# Designing a minibinder for a Lactobacillaceae HTH tetR-type domain-containing protein

Target sequence: MNSRVIRTKHALRSTLFLLLETTSIEHISVSALCRTAHVTRKTFYTHYDTVVDVFEDFQEDTAMAVQAALERGTMNADRLLTTFDQILMVNFAAFRYLCLQTPEPQLVTDLKNMLFETFSDQLVAGTPTGPQQLILHSTADTVVNSYIYWFRNPDTLTYQDVVATNTTLLNATSSCL

Starting binder: MTKKQAELRKRIIAVIAEKFGVTIETEGYTPDEQLAQLKAKLDLDDPDVRAALQLYKFFTQFL

Predicted structure:
Amino acid sequence: MNSRVIRTKHALRSTLFLLLETTSIEHISVSALCRTAHVTRKTFYTHYDTVVDVFEDFQEDTAMAVQAALERGTMNADRLLTTFDQILMVNFAAFRYLCLQTPEPQLVTDLKNMLFETFSDQLVAGTPTGPQQLILHSTADTVVNSYIYWFRNPDTLTYQDVVATNTTLLNATSSCL
Amino acid sequence: MTKKQAELRKRIIAVIAEKFGVTIETEGYTPDEQLAQLKAKLDLDDPDVRAALQLYKFFTQFL
Repeated sequence: MNSRVIRTKHALRSTLFLLLETTSIEHISVSALCRTAHVTRKTFYTHYDTVVDVFEDFQEDTAMAVQAALERGTMNADRLLTTFDQILMVNFAAFRYLCLQTPEPQLVTDLKNMLFETFSDQLVAGTPTGPQQLILHSTADTVVNSYIYWFRNPDTLTYQDVVATNTTLLNATSSCL
Repeated sequence: MTKKQAELRKRIIAVIAEKFGVTIETEGYTPDEQLAQLKAKLDLDDPDVRAALQLYKFFTQFL
């Protein structure tokens, strides 16, 4: 797949998730998607038949990335975090859309629990104590909530600001374990 | 659950089963039923198993 095709598919996918924030997929026309993405309908029909096909292509890419991560060998905490970051940041618009659907979508709860488990396995030998569990849960919550804050305030800080801040917070809290 | 969702979930479940050498019954079972069989045969105290199941659980929300 050449770079022009990659850019076209990325533009259509990112625009789809942006439009989904205010419009259900069955009400998004090919014309509206193309106009907003600055892609011609002719170019769209080179790759897709319907708007749903764009969403399903995202689903296929996500599934392939997860399968590849599982097949690469032992899934330790570092690889889980790296895999998570890689998949989510390539699909930022989708991640943002899903995180903002309700005040506390199940996705956000599951992410916090996944990070809690990852941090527990990586930072504490054996079974964490009650106070250690509290620290780990609070840390996982803080990391996720910093991304949610950024999604709602995208003009006030950069992705790099979020990463640097979370690294500082994680280092400070891990010293308390 | 759409046909595409079920297809992709079953594919990831099959990859996890293969990764850990577990056999499950697939014909006539939903993704949730296949996942339940898989979890019953896996060592849930193994961090590698937990990580694989966490990836599945999280990304099925995208699928």

The structures here are computed rather than measured, so every effect on binding is a prediction too.

## The contact faces of helices 1 and 3

What does Q54L, in the binder's helix 3, do?

Prediction: Binding is essentially unchanged, so the starting design remains the baseline, the best design so far. Leucine rests against target M114 just as glutamine does, suggesting that extra hydrophobicity adds little here.

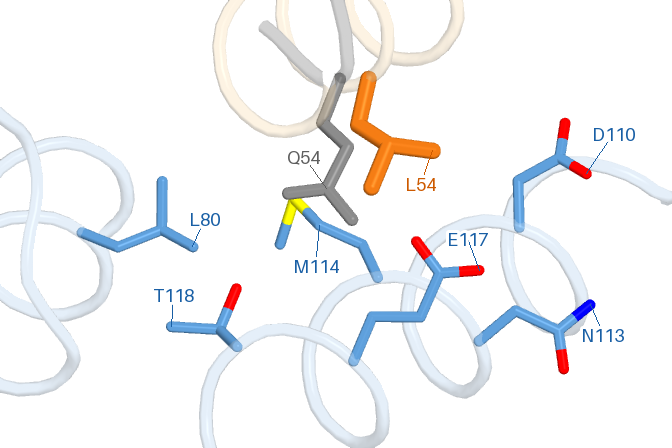
Q54L near target M114 and E117, with the old side chain gray, the new one orange and target residues blue. In every panel, a dashed line is a polar contact in that particular model; the text follows the consensus of the predictions, so the two can differ.

How do P47E and A52S in helix 3 fare together?

Prediction: The variant is predicted to bind more tightly and becomes the baseline. Binder P47 only grazes target M75, whereas E47 packs against target N76. Like the alanine before it, S52 hardly reaches target L70 and M75. Binder A51, Q54 and L55 gain contacts with target N76, L80 and V66, respectively, although some hydrogen bonds elsewhere disappear. Helix 3 may sit more snugly, but neither swap can be credited alone.

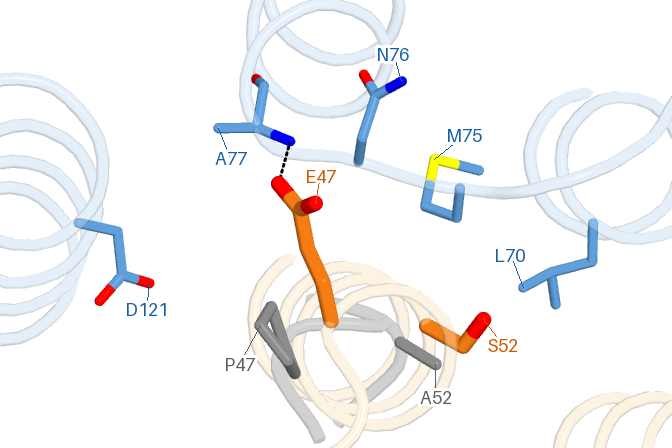
P47E and A52S beside target L70, M75 and N76.

What follows from R11N in helix 1?

Prediction: The swap is computed to be neutral and is not kept. Arginine forms a salt bridge with target E60, while the shorter, uncharged asparagine merely brushes target Q67. That bridge appears dispensable, or is offset by new packing along helix 3.

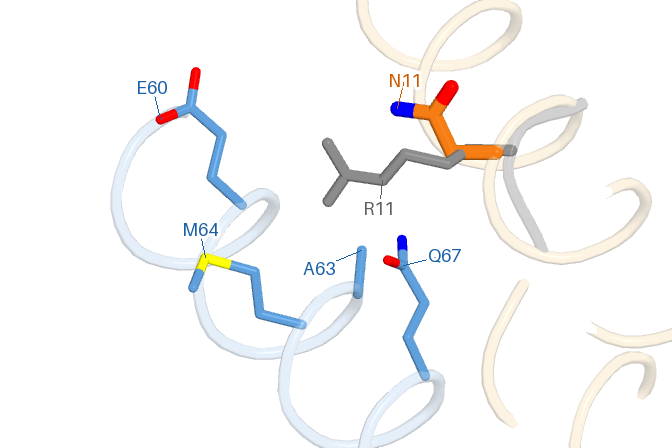
R11N with target E60 and Q67.

What happens with L55N in helix 3?

Prediction: This is a large predicted loss, and the baseline stands. Leucine nestles among target V66, L70, L80 and T83, while the asparagine variant has no reliable modeled placement. Burying a polar amide in this mostly nonpolar patch probably costs water interactions that the target cannot replace.

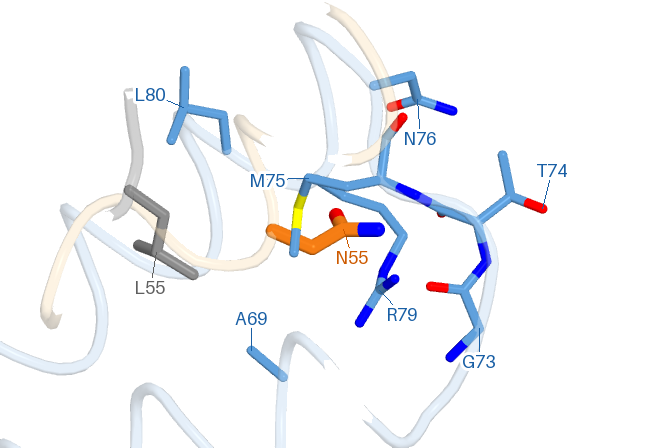
L55N laid onto the earlier design's pose, near target M75 and L80.

What about I16V in helix 1 with D48I in helix 3?

Prediction: The pair is computed to be strongly unfavorable and is dropped. In the baseline, I16 touches target L70, and D48 lies against target T74 while hydrogen bonding to the backbone of target M75. Valine has less reach, and an isoleucine side chain cannot hydrogen bond. Either could matter, but the variant's position on the target is too uncertain to tell.

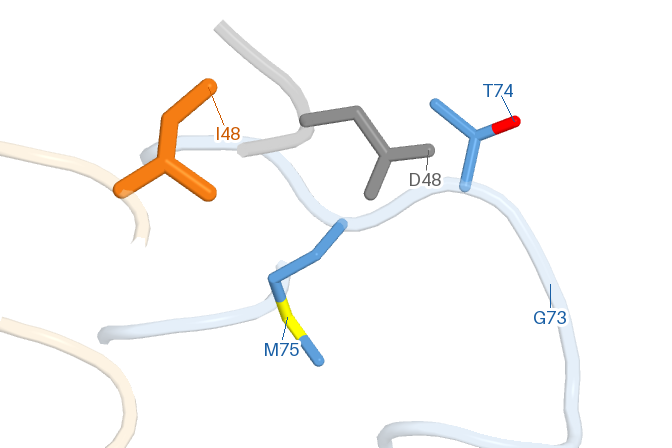
D48I laid onto the earlier design's pose, beside target G73, T74 and M75.

## Around the binder's C-terminal end

How does the binder respond to K57R in helix 3 and F62Y in the terminal loop?

Prediction: Expected affinity hardly moves, and neither swap is kept. K57 forms a salt bridge with target D110, which arginine barely reaches despite having the same charge. Binder F62 packs among target F58, T62, L88 and L98, whereas tyrosine only skims target L107. The contacts do not explain why these losses cost so little.

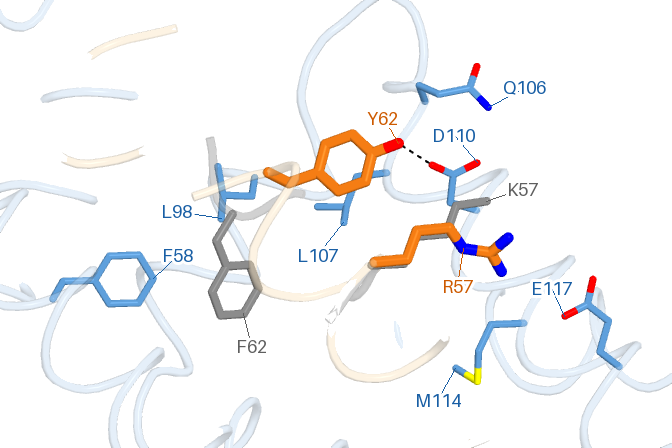
F62Y and K57R with target F58, L98, L107 and D110.

What does Q61H in the terminal loop bring?

Prediction: It brings a predicted gain and joins the baseline. Glutamine touches target L107. Histidine keeps that contact, adds target Q106 and hydrogen bonds to target D110. Its ring offers both a flat packing surface and a hydrogen bond donor, which plausibly suits this partly polar edge.

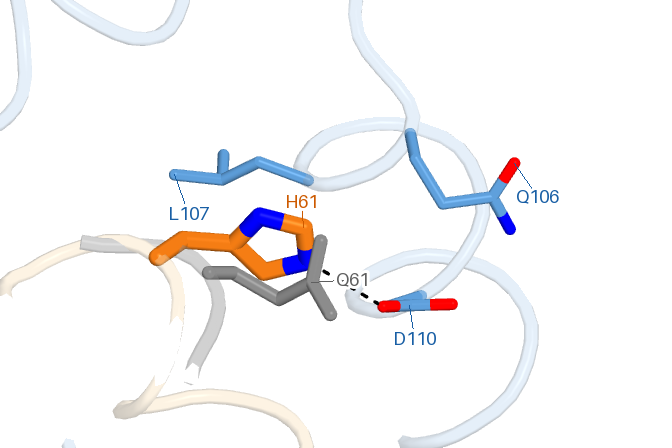
Q61H beside target Q106, L107 and D110.

How do K19R in helix 1 and F59W in helix 3 compare with the baseline?

Prediction: Modeled binding is about level, so the baseline holds. K19 hydrogen bonds to the backbones of target L70 and G73, and arginine keeps only the L70 bond. Binder F59 packs against target T62, V66, F84, I87 and L88. The bulkier tryptophan gives up the last three, touches target A63 and hydrogen bonds to target T62, possibly trading hydrophobic burial for a polar contact.

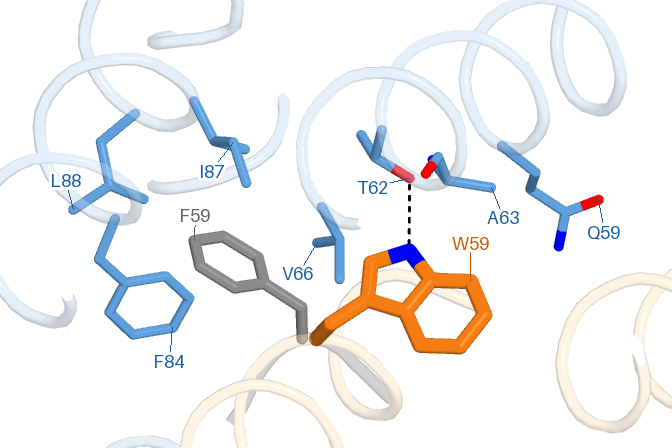
F59W among target T62, A63, V66, F84 and I87.

What comes of Q5Y in helix 1 with F58I in helix 3?

Prediction: No real change is computed, and the swaps are set aside. Either residue at binder position 5 scarcely meets target Q59. At binder position 58, isoleucine retains target F84 and L111 but exchanges L88 and L107 for D110 and M114. An aromatic ring seems unnecessary there.

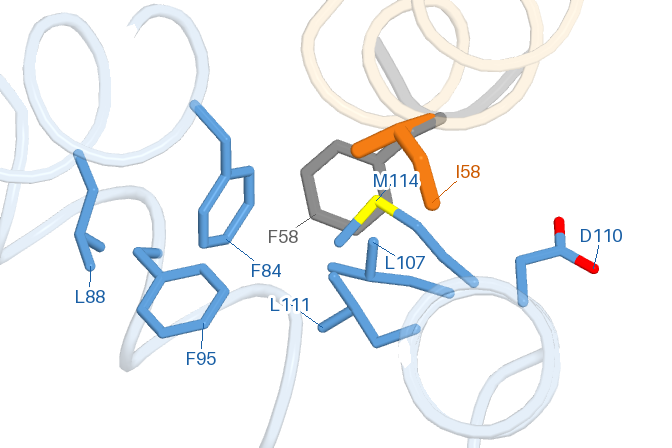
F58I with target F84, L107, L111 and M114.

What is the effect of L63I, at the binder's last residue?

Prediction: The variant is expected to bind about as well and is not carried forward. Both side chains lie against target T62 and A63. A backbone hydrogen bond to target Q59 gives way to packing against it, apparently an even exchange.

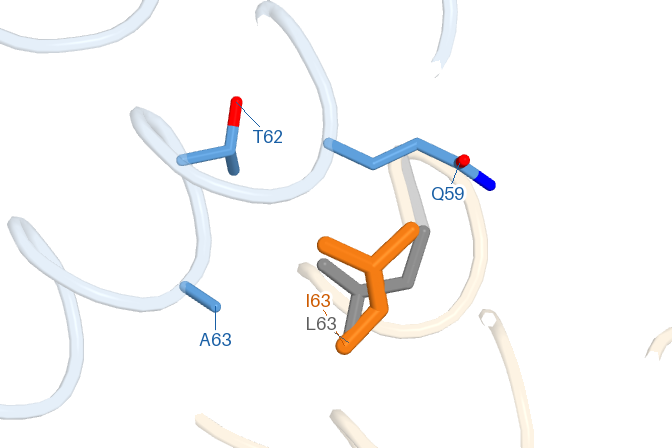
L63I beside target Q59, T62 and A63.

How does F58V in helix 3 fare alongside L63E at the terminus?

Prediction: Together they are computed to be favorable, giving a new baseline. Binder F58 contacts target F84, L88, L107 and L111, while the smaller valine sits against D110, L111 and M114. E63 leaves leucine's site by target T62 and A63 and only brushes target F55, Y97, L98 and Q101. Binder I12 and Q54 gain contacts with target Q67 and M114, respectively, but other packing is lost. The contacts offer no clear explanation for the gain, and neither swap is tested alone.

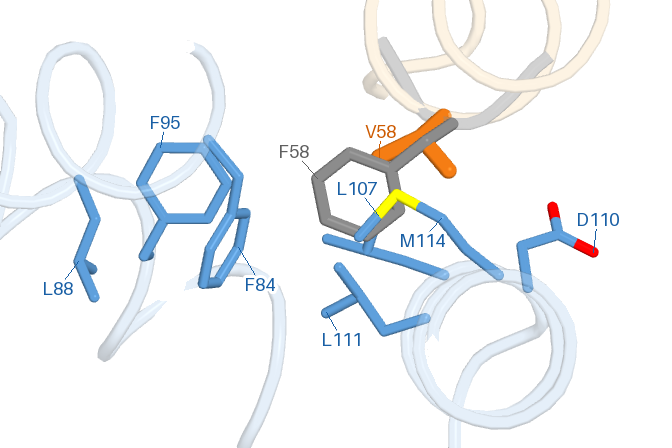
F58V with target F84, D110, L111 and M114.

## The surfaces around target L70 and M75

What happens when helix 1 takes I12V and V15S?

Prediction: The binder is predicted to bind far more weakly, so both swaps are discarded. I12 covers target A63, V66 and Q67, and V15 meets target Q67 and L70. The variant cannot be placed with confidence. Shrinking one side chain and making the other polar probably erodes the helix's hydrophobic face.

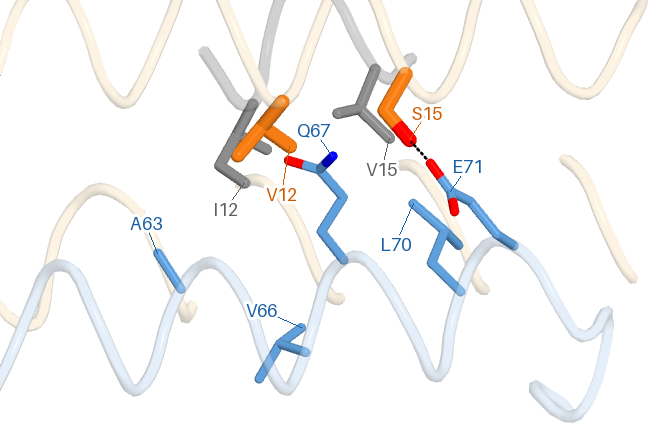
I12V and V15S facing target A63, V66, Q67 and L70.

What about I12L in helix 1 with S52A in helix 3?

Prediction: A large predicted loss leaves the baseline in place. Leucine keeps target Q67 but loses isoleucine's contacts with A63 and V66. Binder position 52 remains peripheral, yet binder E47 loses its packing on target N76 and its hydrogen bond to the A77 backbone. Isoleucine's shape may matter at position 12, though the return to alanine could also contribute.

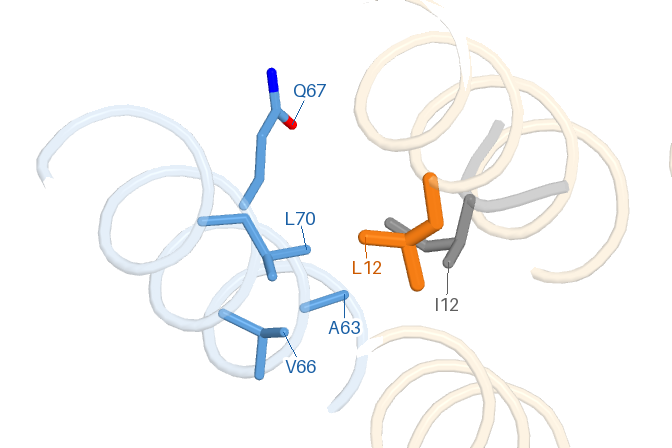
I12L with target A63, V66 and Q67.

What does L55M do in helix 3?

Prediction: Computed binding stays much the same, as does the baseline. Methionine keeps leucine's contacts with target L80 and T83 and trades L70 and M75 for V66. Unlike asparagine, this flexible, nonpolar side chain seems to suit the patch.

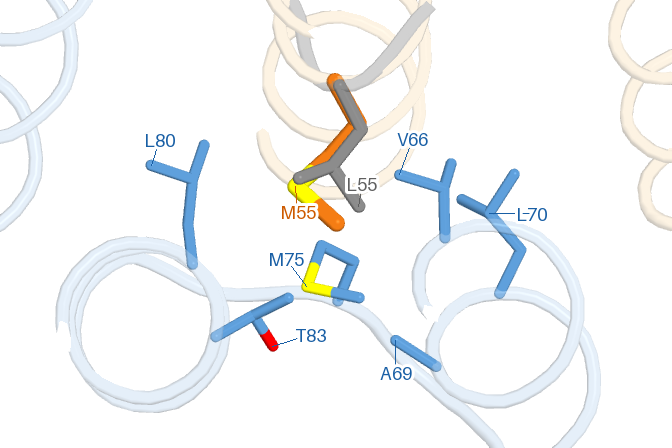
L55M among target V66, L70, M75, L80 and T83.

How do S52G and Q54K in helix 3 turn out?

Prediction: They are computed to be highly unfavorable and are not adopted. In the baseline, S52 only grazes target L70 and M75, while Q54 packs against target M114 and hydrogen bonds to target E117. No dependable bound arrangement emerges for the variant. Glycine may loosen the helix, or lysine may fit poorly where glutamine and, earlier, leucine are tolerated.

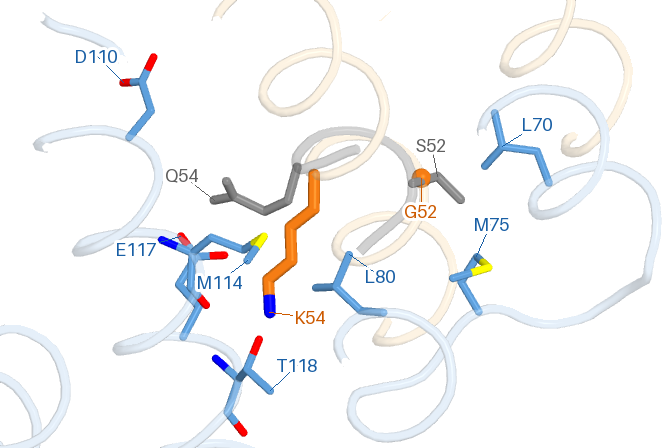
Q54K and S52G laid onto the earlier design's pose, near target M75, M114 and E117.

What results from I16F in helix 1 and A51W in helix 3?

Prediction: Much weaker binding is predicted, and the baseline is retained. I16 touches target L70, but phenylalanine makes no consistent target contact. Tryptophan extends alanine's contact with target M75 to N76 and D121, while binder E47 loses its hold on target N76 and A77. The large rings may disturb the fit, though their effects cannot be separated.

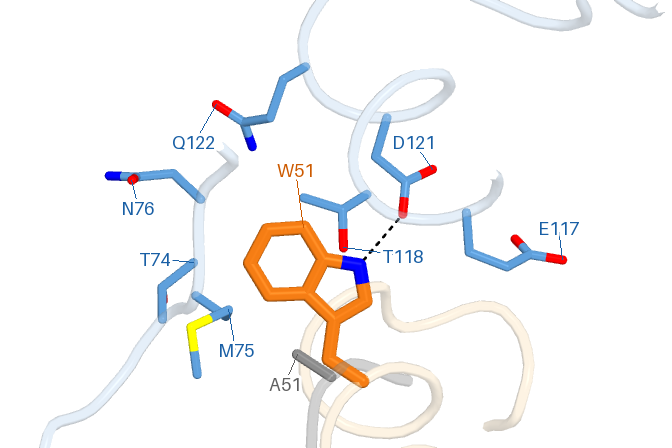
A51W beside target M75, N76 and D121.

What is the effect of D48S with L55I, both in helix 3?

Prediction: The variant shows a steep predicted loss and is set aside, with its placement on the target uncertain. Baseline D48 packs against target T74 and M75 and hydrogen bonds to the M75 backbone, which serine may be too short to reach. L55 fits among target L70, M75, L80 and T83, where isoleucine's branch near the backbone may fit less well than leucine or methionine. Either swap could be responsible.

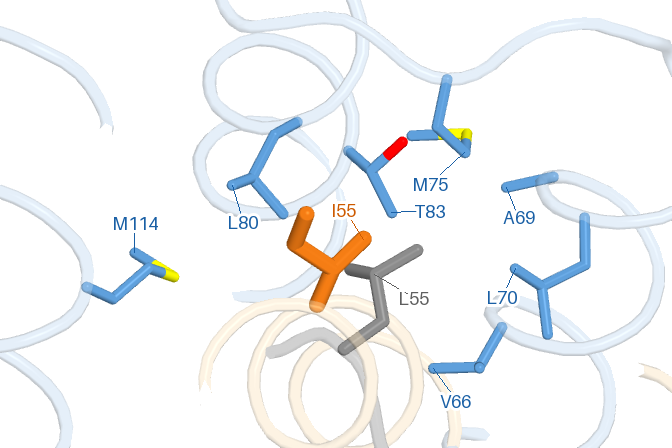
L55I laid onto the earlier design's pose, among target L70, M75, L80 and T83.

## The whole interface

The best design overall carries P47E, A52S, F58V, Q61H and L63E. It is predicted to bind far more tightly than the starting binder, with a confidently modeled interface.

Final binder: MTKKQAELRKRIIAVIAEKFGVTIETEGYTPDEQLAQLKAKLDLDDEDVRASLQLYKVFTHFE

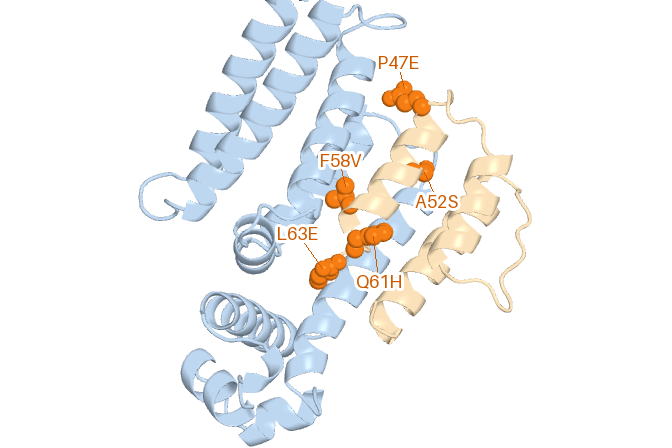
The final complex, with the target pale blue, the binder pale orange and side chains that differ from the start as orange spheres.

The predictions favor a nonpolar binder face over target V66, L70 and L80. The clearest requirement is at binder position 55, where leucine or methionine works and asparagine does not. Binder I12, V15 and I16 appear worth preserving, as does D48 with its hydrogen bond to the target's loop, although that evidence comes from paired swaps.

Binder F59 and F62 cover the hydrophobic surface around target T62 and F95, with some tolerance for other aromatics, while position 58 accepts smaller nonpolar residues. At the edges, the predictions favor E47 with S52, V58 with E63, and histidine at 61, although the histidine's contacts do not persist in the final model. They argue against a polar side chain at 55 and, more tentatively, against reshaping helix 1's nonpolar face, replacing D48, adding bulky rings at 16 and 51, or pairing glycine at 52 with lysine at 54.